Engineer: The target is a HicB family protein from Nonomuraea cavernae.

Target sequence: MTQQISVIIDVTRQDGYWNGIPRDTPGSGAGRTLAELEEELSAIMPLMLGCEPDEVELVYNYTGLPQEVRQDLERFRTLREQRDQIEESLRKIGSRVATRLKKEKVTDEDTGRLLGGLSRQRVGQLRAG

Starting minibinder: MLRELTPEQEREYLDAGFAIIDRRVGPERRGEPDYPGFKRFYRAQFLRDLPFFEALVARHPEYREEFEALPRLFAE

A model of the two together, with the target as the first chain:
């Protein structure tokens, strides 16, 4: 049975570099970029824990960013997820409509008009999809 | 929750840790613009983890000379 250890890393930024400090273990890392920080922590944390690299999940918490920036980042992520969910729902509903109207012998051009101005090519994509 | 390390795992950790310190704050890095910031950071982390490092070095005396040089390396 594979074991996964999650390590929470508190990340702060100081004068042009990032540093990361695990909450509950010794160890730390730094980097000029987040990629460099992640590389250093990914190298040292499995050794610290006595694990293989794929048995450790590093969870980065950016507590060092200003609160208003963190709030905007969270809002941005949430809106992207909502947009993706809406797009998925439109694709599913559009596929059902296009499929049913094809059986009723409605043209793809008319189906697109019913769906709020989609091209007949887009109607075909929705039905296939 | 920390796992108990084998002696070989402890040596691997010590090797990796000293390699990171040399890469970031070794004497050859002193002219680099970000050296003072990295030195402050790694000194702080060395002090935070000092009891852990002392225990490791006590079990692995071949690292003692390198470990005892760290305060001088971090001095400024």
């Amino acid at each position: 049975m594979t074991q996964q250890i999650s390590v929470i890393i508190d990340v702060t930024r100081q004068d042009g570099y990032w540093n990361g400090i695990p909450r509950d273990t010794p160890g730390s890392g730094a980097g000029r970029t987040l990629a460099e920080l992640e590389e250093e922590l990914s190298a040292i944390m499995p050794l610290m824990l006595g694990c293989e690299p794929d048995e450790v999940e590093l969870v980065y918490n950016y507590t060092g960013l200003p609160q208003e920036v963190r709030q905007d980042l969270e809002r941005f992520r949430t809106l992207r997820e909502q947009r993706d969910q809406i797009e998925e729902s439109l694709r599913k509903i559009g596929s059902r409509v296009a499929t049913r109207l094809k059986k009723e012998k409605v043209t793809d051009e008319d189906t697109g008009r019913l769906l709020g101005g989609l091209s007949r090519q887009r109607v075909g994509q929705l039905r296939a999809g | 929750m920390l796992r108990e390390l084998t002696p070989e795992q402890e040596r691997e950790y010590l090797d990796a840790g000293f390699a990171i310190i040399d890469r970031r704050v070794g004497p050859e890095r002193r002219g680099e613009p970000d050296y003072p910031g990295f030195k402050r950071f790694y000194r702080a982390q060395f002090l935070r983890d000092l009891p852990f490092f002392e225990a490791l070095v006590a079990r692995h005396p071949e690292y003692r000379e390198e470990f005892e040089a760290l305060p001088r390396l971090f001095a400024e």

Analyst: All structures and outcomes here are computed rather than measured, with each effect drawn from a comparison of predicted interfaces.

Engineer: The first mutant is Gln9Arg/Ile20Leu/Tyr42Arg, spread over the binder's first two helices. What happens?

Analyst: It is predicted to impair binding severely, so the starting sequence remains the working design. Originally, binder Gln9 hydrogen-bonds to the backbone of target Gly50, Ile20 rests against target Glu40 and Ile44, and Tyr42 touches target Ala30 while hydrogen-bonding to Glu40. The mutant cannot be placed reliably on the target, and no single replacement can be blamed.

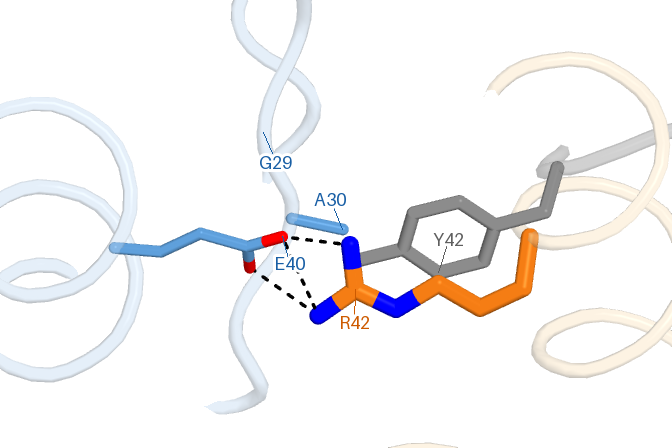
Tyr42Arg near target Gly29, Ala30 and Glu40, with the old side chain gray, the new one orange and target residues blue. Dashes in these pictures mark polar contacts in a single prediction; the text counts only contacts that most of the models share.

Engineer: What about Ala75Ser, in the loop at the binder's C-terminal end?

Analyst: Computed binding is essentially unchanged, and Ala75 stays. Neither side chain has a lasting contact with the target. Elsewhere, binder Gln9 loses its bond to target Gly50 and binder Phe41 its contact with target Tyr17, at no evident cost.

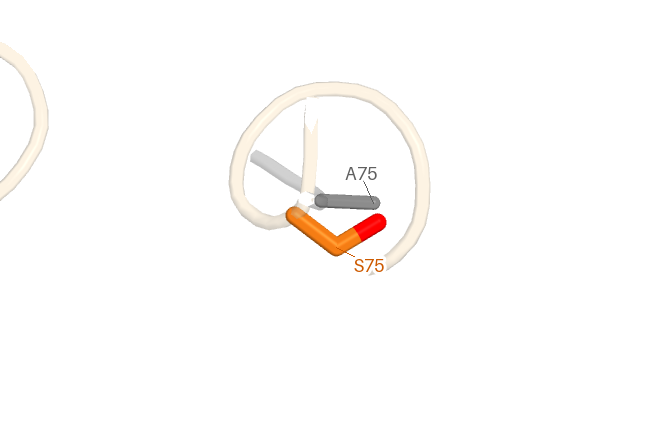
Ala75Ser, with no target residue near enough to draw.

Engineer: And Phe41Ile, in the second helix?

Analyst: The modelled interaction gets stronger, and this becomes the working design. Phenylalanine lies across target Tyr17, Asn19 and Ser28 through Ala30, whereas isoleucine keeps only Tyr17. Binder Asp34 now packs against and hydrogen-bonds to that tyrosine, while binder Arg24 and Gly37 lose hydrogen bonds. The gain may come from this rearrangement, since the reduced contact at position 41 hardly explains it.

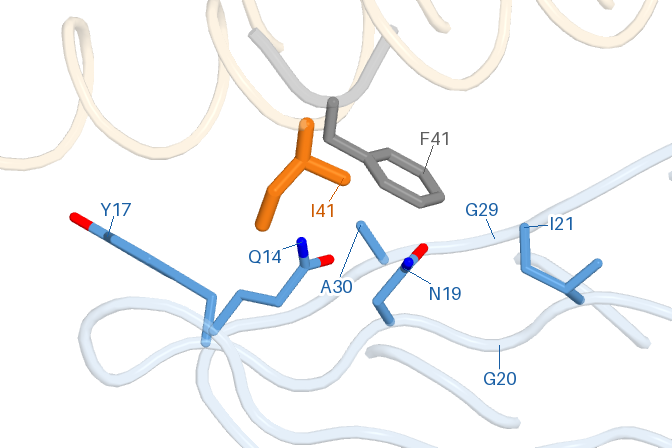
Phe41Ile among target residues including Tyr17, Asn19, Gly29 and Ala30.

Engineer: How does Leu2Asn/Gln9Met/Phe52Glu fare, spanning the opening loop and both of those helices?

Analyst: Computed binding goes down sharply, and the mutant is dropped. In the working design, Leu2 leans on target Thr25, Gln9 grazes target Gly50, and Phe52 covers target Pro26 and Met48. No dependable bound arrangement emerges for the mutant. A charged glutamate would plausibly suit that nonpolar patch poorly, but its effect is not isolated.

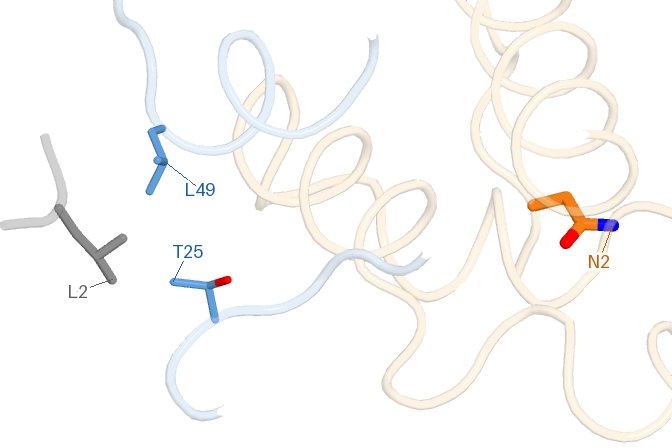
Leu2Asn near target Thr25 and Leu49, with the mutant laid onto the earlier design's pose.

Engineer: What does Tyr13Met do in the first helix?

Analyst: The modelled interaction gets much weaker, so Tyr13 stays. Its ring spans a hydrophobic patch on a target helix, formed by Ile44, Leu47 and Met48, of which methionine reaches only Met48. Binder Arg3, Glu12 and Ile20 also lose contacts with target Gly50, Leu47 and Glu40, respectively. Methionine is hydrophobic too, but perhaps too flexible to seat this helix.

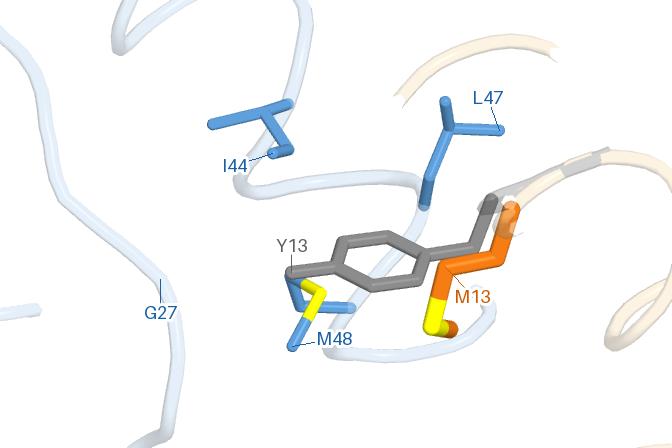
Tyr13Met facing target Ile44, Leu47 and Met48.

Engineer: And Tyr13Phe at the same position?

Analyst: Predicted binding holds about level, and the working design keeps tyrosine. Phenylalanine covers the same target residues, Ile44, Leu47 and Met48. That suggests the hydroxyl adds little and nonpolar packing does the work.

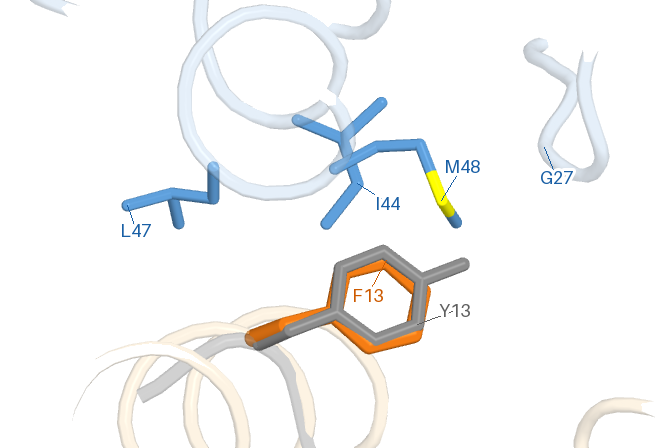
Tyr13Phe beside target Ile44, Leu47 and Met48.

Engineer: What comes of Arg3Pro/Tyr13Asp/Arg48His, in the opening loop, first helix and second helix?

Analyst: The combination is predicted to impair binding and is set aside. Proline loses Arg3's hydrogen bond to the backbone of target Gly50, and Asp13 only brushes target Leu47 and Met48. Binder His48 preserves much of the arginine's role, touching target Ile21 and bonding to the backbone of Thr25 and Gly27. A carboxylate facing the hydrophobic patch is a likely liability, though the other replacements may contribute.

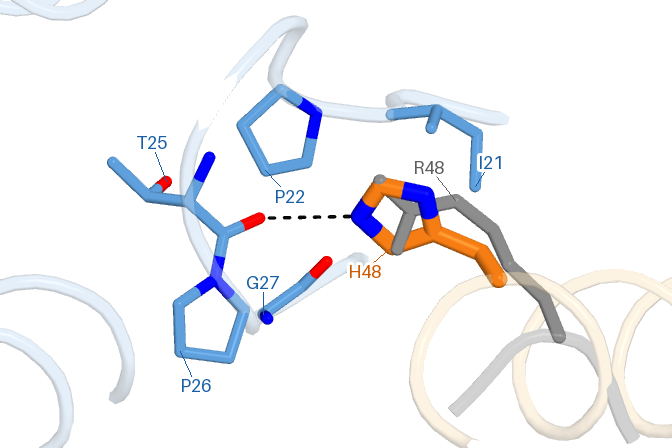
Arg48His with target Ile21, Pro22, Thr25, Pro26 and Gly27.

Engineer: Next is Gly17Arg/Ile41Phe/Glu54Arg, which alters both helices and returns phenylalanine to position 41. What is predicted?

Analyst: Computed binding goes up, and all three replacements enter the working design. Where Gly17 scarcely reaches target Ile44, arginine packs against it and forms a salt bridge with target Glu40. Phe41 extends beyond target Tyr17 to Gln14, Trp18, Asn19 and Ala30, while position 54 has no stable contact either way. Binder Arg23 loses its bridge to Glu40, and binder Arg24 switches a bridge from target Glu36 to Glu39. The new charge pair and broader packing could both help, but neither is isolated, and isoleucine was preferred at 41 earlier.

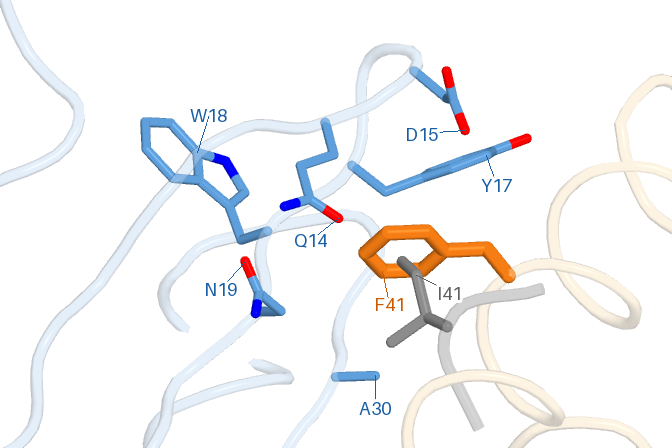
Ile41Phe against target Gln14, Asp15, Tyr17, Trp18, Asn19 and Ala30.

Engineer: How about Met1Gly, at the binder's N-terminus?

Analyst: The modelled interaction stays much the same, and Met1 is retained. Methionine only skims target Leu49 and glycine makes no persistent contact, so there appears to be little to lose.

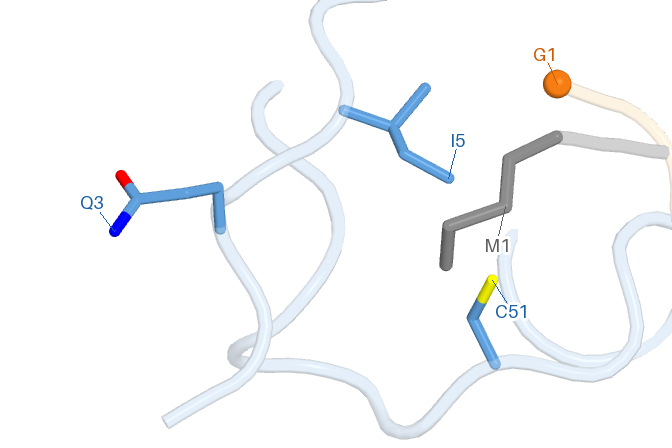
Met1Gly near target Gln3, Ile5 and Cys51.

Engineer: Back in the first helix, what does Tyr13Ile do?

Analyst: It is predicted to improve binding and is carried forward. Isoleucine holds target Leu47 and Met48 but gives up Ile44, as does binder Arg17. Binder Asp49 and Phe52 gain packing against target Pro26, while some hydrogen bonds to target Ser28 disappear. A compact, branched side chain may let the second helix settle differently. Tyrosine, phenylalanine and isoleucine all pack against Leu47, unlike methionine and aspartate, so that contact seems more important here than Ile44.

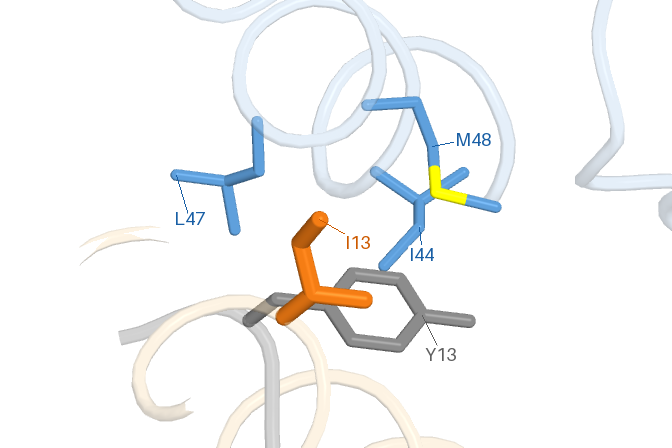
Tyr13Ile alongside target Ile44, Leu47 and Met48.

Engineer: What about Arg24His/Phe41Trp/Asp49Glu, again across both helices?

Analyst: Computed binding goes down steeply, and none of these is kept. His24 hydrogen-bonds to target Glu40 and the backbone of Ala30, but lacks arginine's salt bridges to Glu39 and Glu40. Trp41 retains the phenylalanine's partners and adds target Asp15. Glu49 still bonds to target Ser28, but loses the packing against Pro26 and the bond to Gly27. Losing the positive charge beside an acidic helix may matter, though the effects cannot be separated.

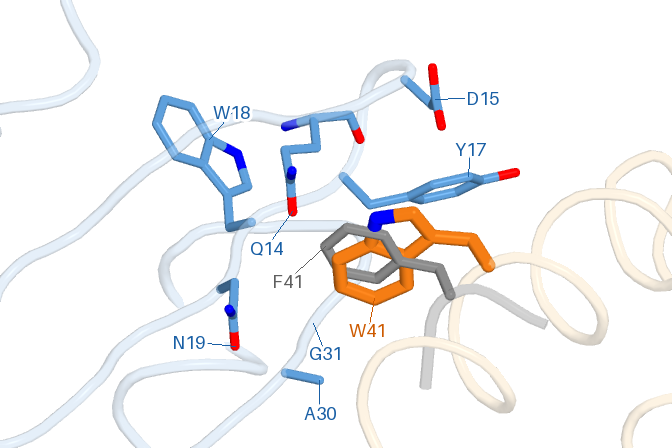
Phe41Trp among target residues including Asp15, Tyr17, Trp18 and Asn19.

Engineer: And Arg24Lys alone, in the first helix?

Analyst: The modelled interaction gets far weaker, so Arg24 stays. Arginine bridges target Glu39 and Glu40 while hydrogen-bonding to the backbone of Glu36. Lysine bridges Glu36 and Glu40 and bonds to the backbone of target Ala30. Binder Asp34 also loses its bond to target Tyr17, and binder Gln45 its contact with Ala30. Charge alone seems insufficient, and arginine's broad, forked tip probably supplies a geometry that lysine cannot.

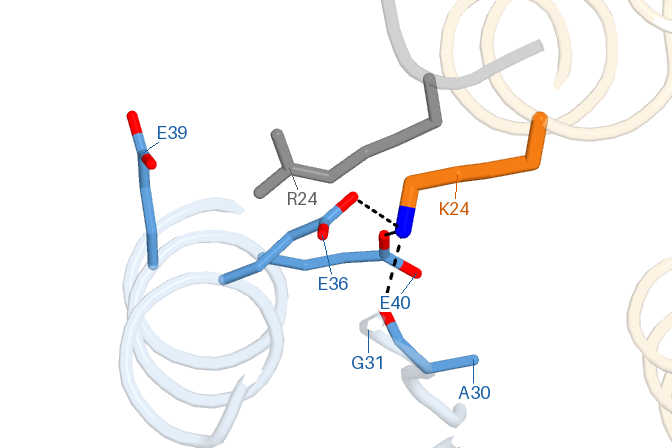
Arg24Lys with target Ala30, Gly31, Glu36, Glu39 and Glu40.

Engineer: How does Phe52Tyr fare in the second helix?

Analyst: It makes no appreciable difference to predicted binding, and Phe52 remains. Either ring sits against target Pro26 and Met48, so the added hydroxyl appears tolerated without finding a partner.

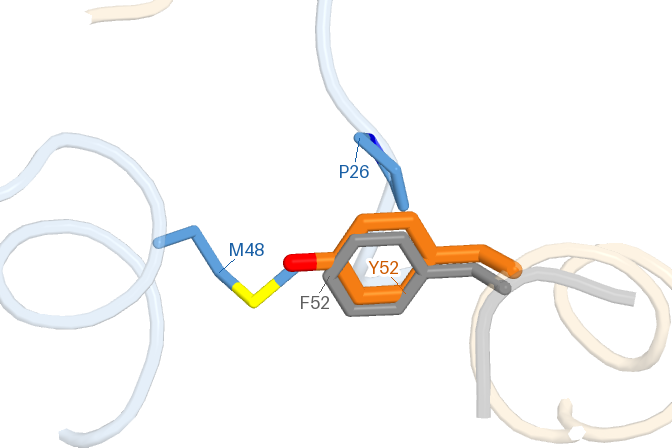
Phe52Tyr beside target Pro26 and Met48.

Engineer: What happens with Asp34Arg, in the loop between those helices?

Analyst: It is predicted to impair binding greatly and is discarded. Aspartate forms a salt bridge with target Arg32 and a hydrogen bond with target Tyr17, while arginine holds on to nothing consistently. The binder shifts, and new contacts, including a bridge from binder Arg40 to target Asp15, come with the loss of binder Arg24's hold on target Glu36 and Glu39. Repulsion from target Arg32 is a reasonable explanation.

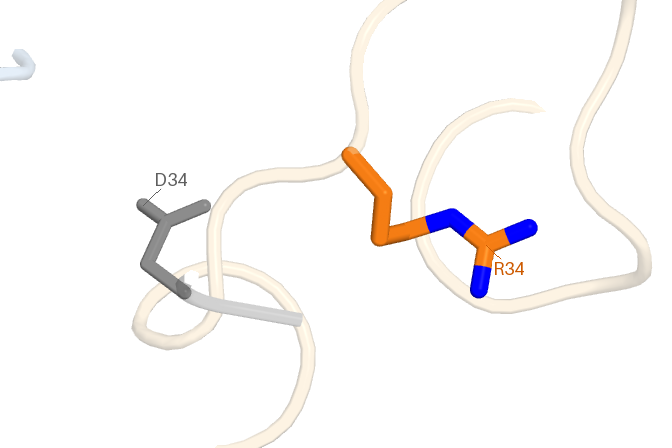
Asp34Arg, with the old binder laid onto the new pose and no target residue close enough to draw.

Engineer: And Gln45Ile, in the second helix?

Analyst: Computed binding barely moves, so Gln45 stays. Glutamine hydrogen-bonds to target Asn19 and lies against it and Ala30. Isoleucine cannot make that bond but extends the packing to target Ser28 and Gly29. Elsewhere, binder Met1 picks up target Ile5, while binder Asp34 loses its bond to target Tyr17. The gains and losses may roughly cancel.

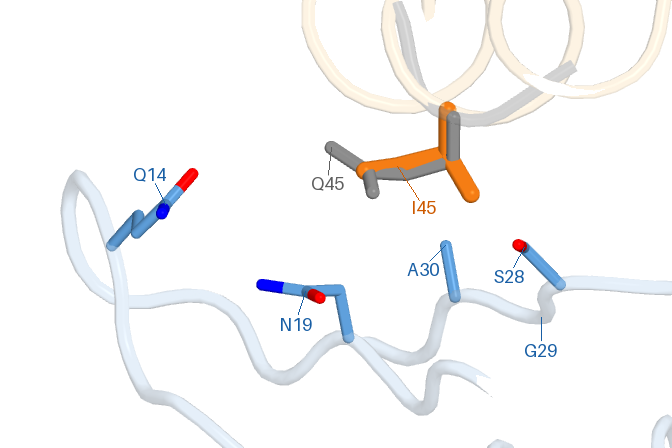
Gln45Ile near target Asn19, Ser28, Gly29 and Ala30.

Engineer: What does Met1Gly do now that the working design carries Ile13?

Analyst: The modelled interaction is again about as strong, and the replacement is not adopted. Here neither residue engages the target steadily, which fits a terminus that contributes little.

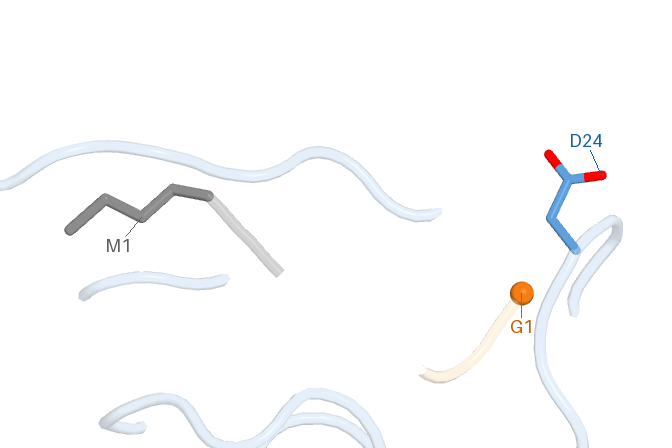
Met1Gly near target Asp24, with the old binder laid onto the new pose.

Engineer: And Met1Phe/Arg3Gln/Arg29Phe, all in binder loops?

Analyst: Computed binding goes down, leaving the working design as it is. Phe1 gains contact with target Thr25, Gln3 loses arginine's light touch on target Leu49 and Gly50, and Phe29 removes a positive charge near target Arg32. Although that removal looks helpful, binder Glu32 loses its salt bridge to the same arginine, and binder Asp34 stops packing against it. A disturbed connecting loop could be responsible, but no one replacement can be singled out.

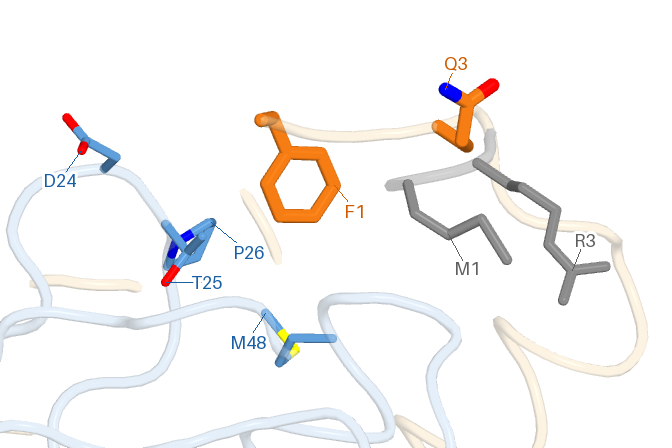
Met1Phe/Arg3Gln near target Asp24, Thr25, Pro26 and Met48, with the old binder laid onto the new pose.

Engineer: Which design comes out best overall?

Analyst: The one carrying Tyr13Ile/Gly17Arg/Glu54Arg, with position 41 back at its original phenylalanine. Its predicted binding is far stronger than the starting design's, and its interface is modelled with confidence.

Final sequence: MLRELTPEQEREILDARFAIIDRRVGPERRGEPDYPGFKRFYRAQFLRDLPFFRALVARHPEYREEFEALPRLFAE

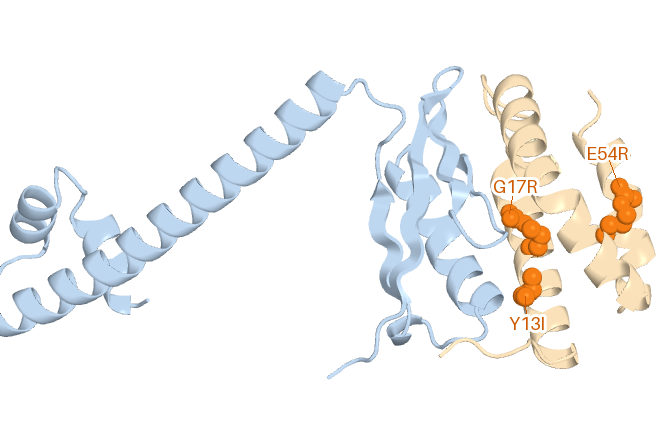
The whole final complex, with the target pale blue, the binder pale orange and side chains that differ from the start as orange spheres.

Engineer: So what does this target want from a binder?

Analyst: The predictions favor nonpolar cover for the target's hydrophobic patch. At binder position 13, that means reaching target Leu47 and Met48, with isoleucine preferred and tyrosine or phenylalanine workable. At 52, either of those rings serves against target Pro26 and Met48.

Facing target Glu36, Glu39 and Glu40, they favor arginine specifically at binder position 24. Binder Arg17 adds a salt bridge there, though its benefit appears only in combination, and Ile20 and Tyr42 contact Glu40 without being tested singly. The binder's connecting loop is best kept acidic at 34, opposite target Arg32.

Binder Phe38 and Phe41 cover the target's strands around Tyr17 and Ala30, although 38 is never varied and the preference at 41 may depend on its surroundings. Position 45 accepts glutamine or isoleucine, and the single replacements at 1 and 75 matter little.

The predictions disfavor methionine at 13, lysine at 24 and arginine at 34. Less certainly, since the evidence comes from combined replacements, they also argue against acidic side chains at 13 or 52, facing the hydrophobic patch.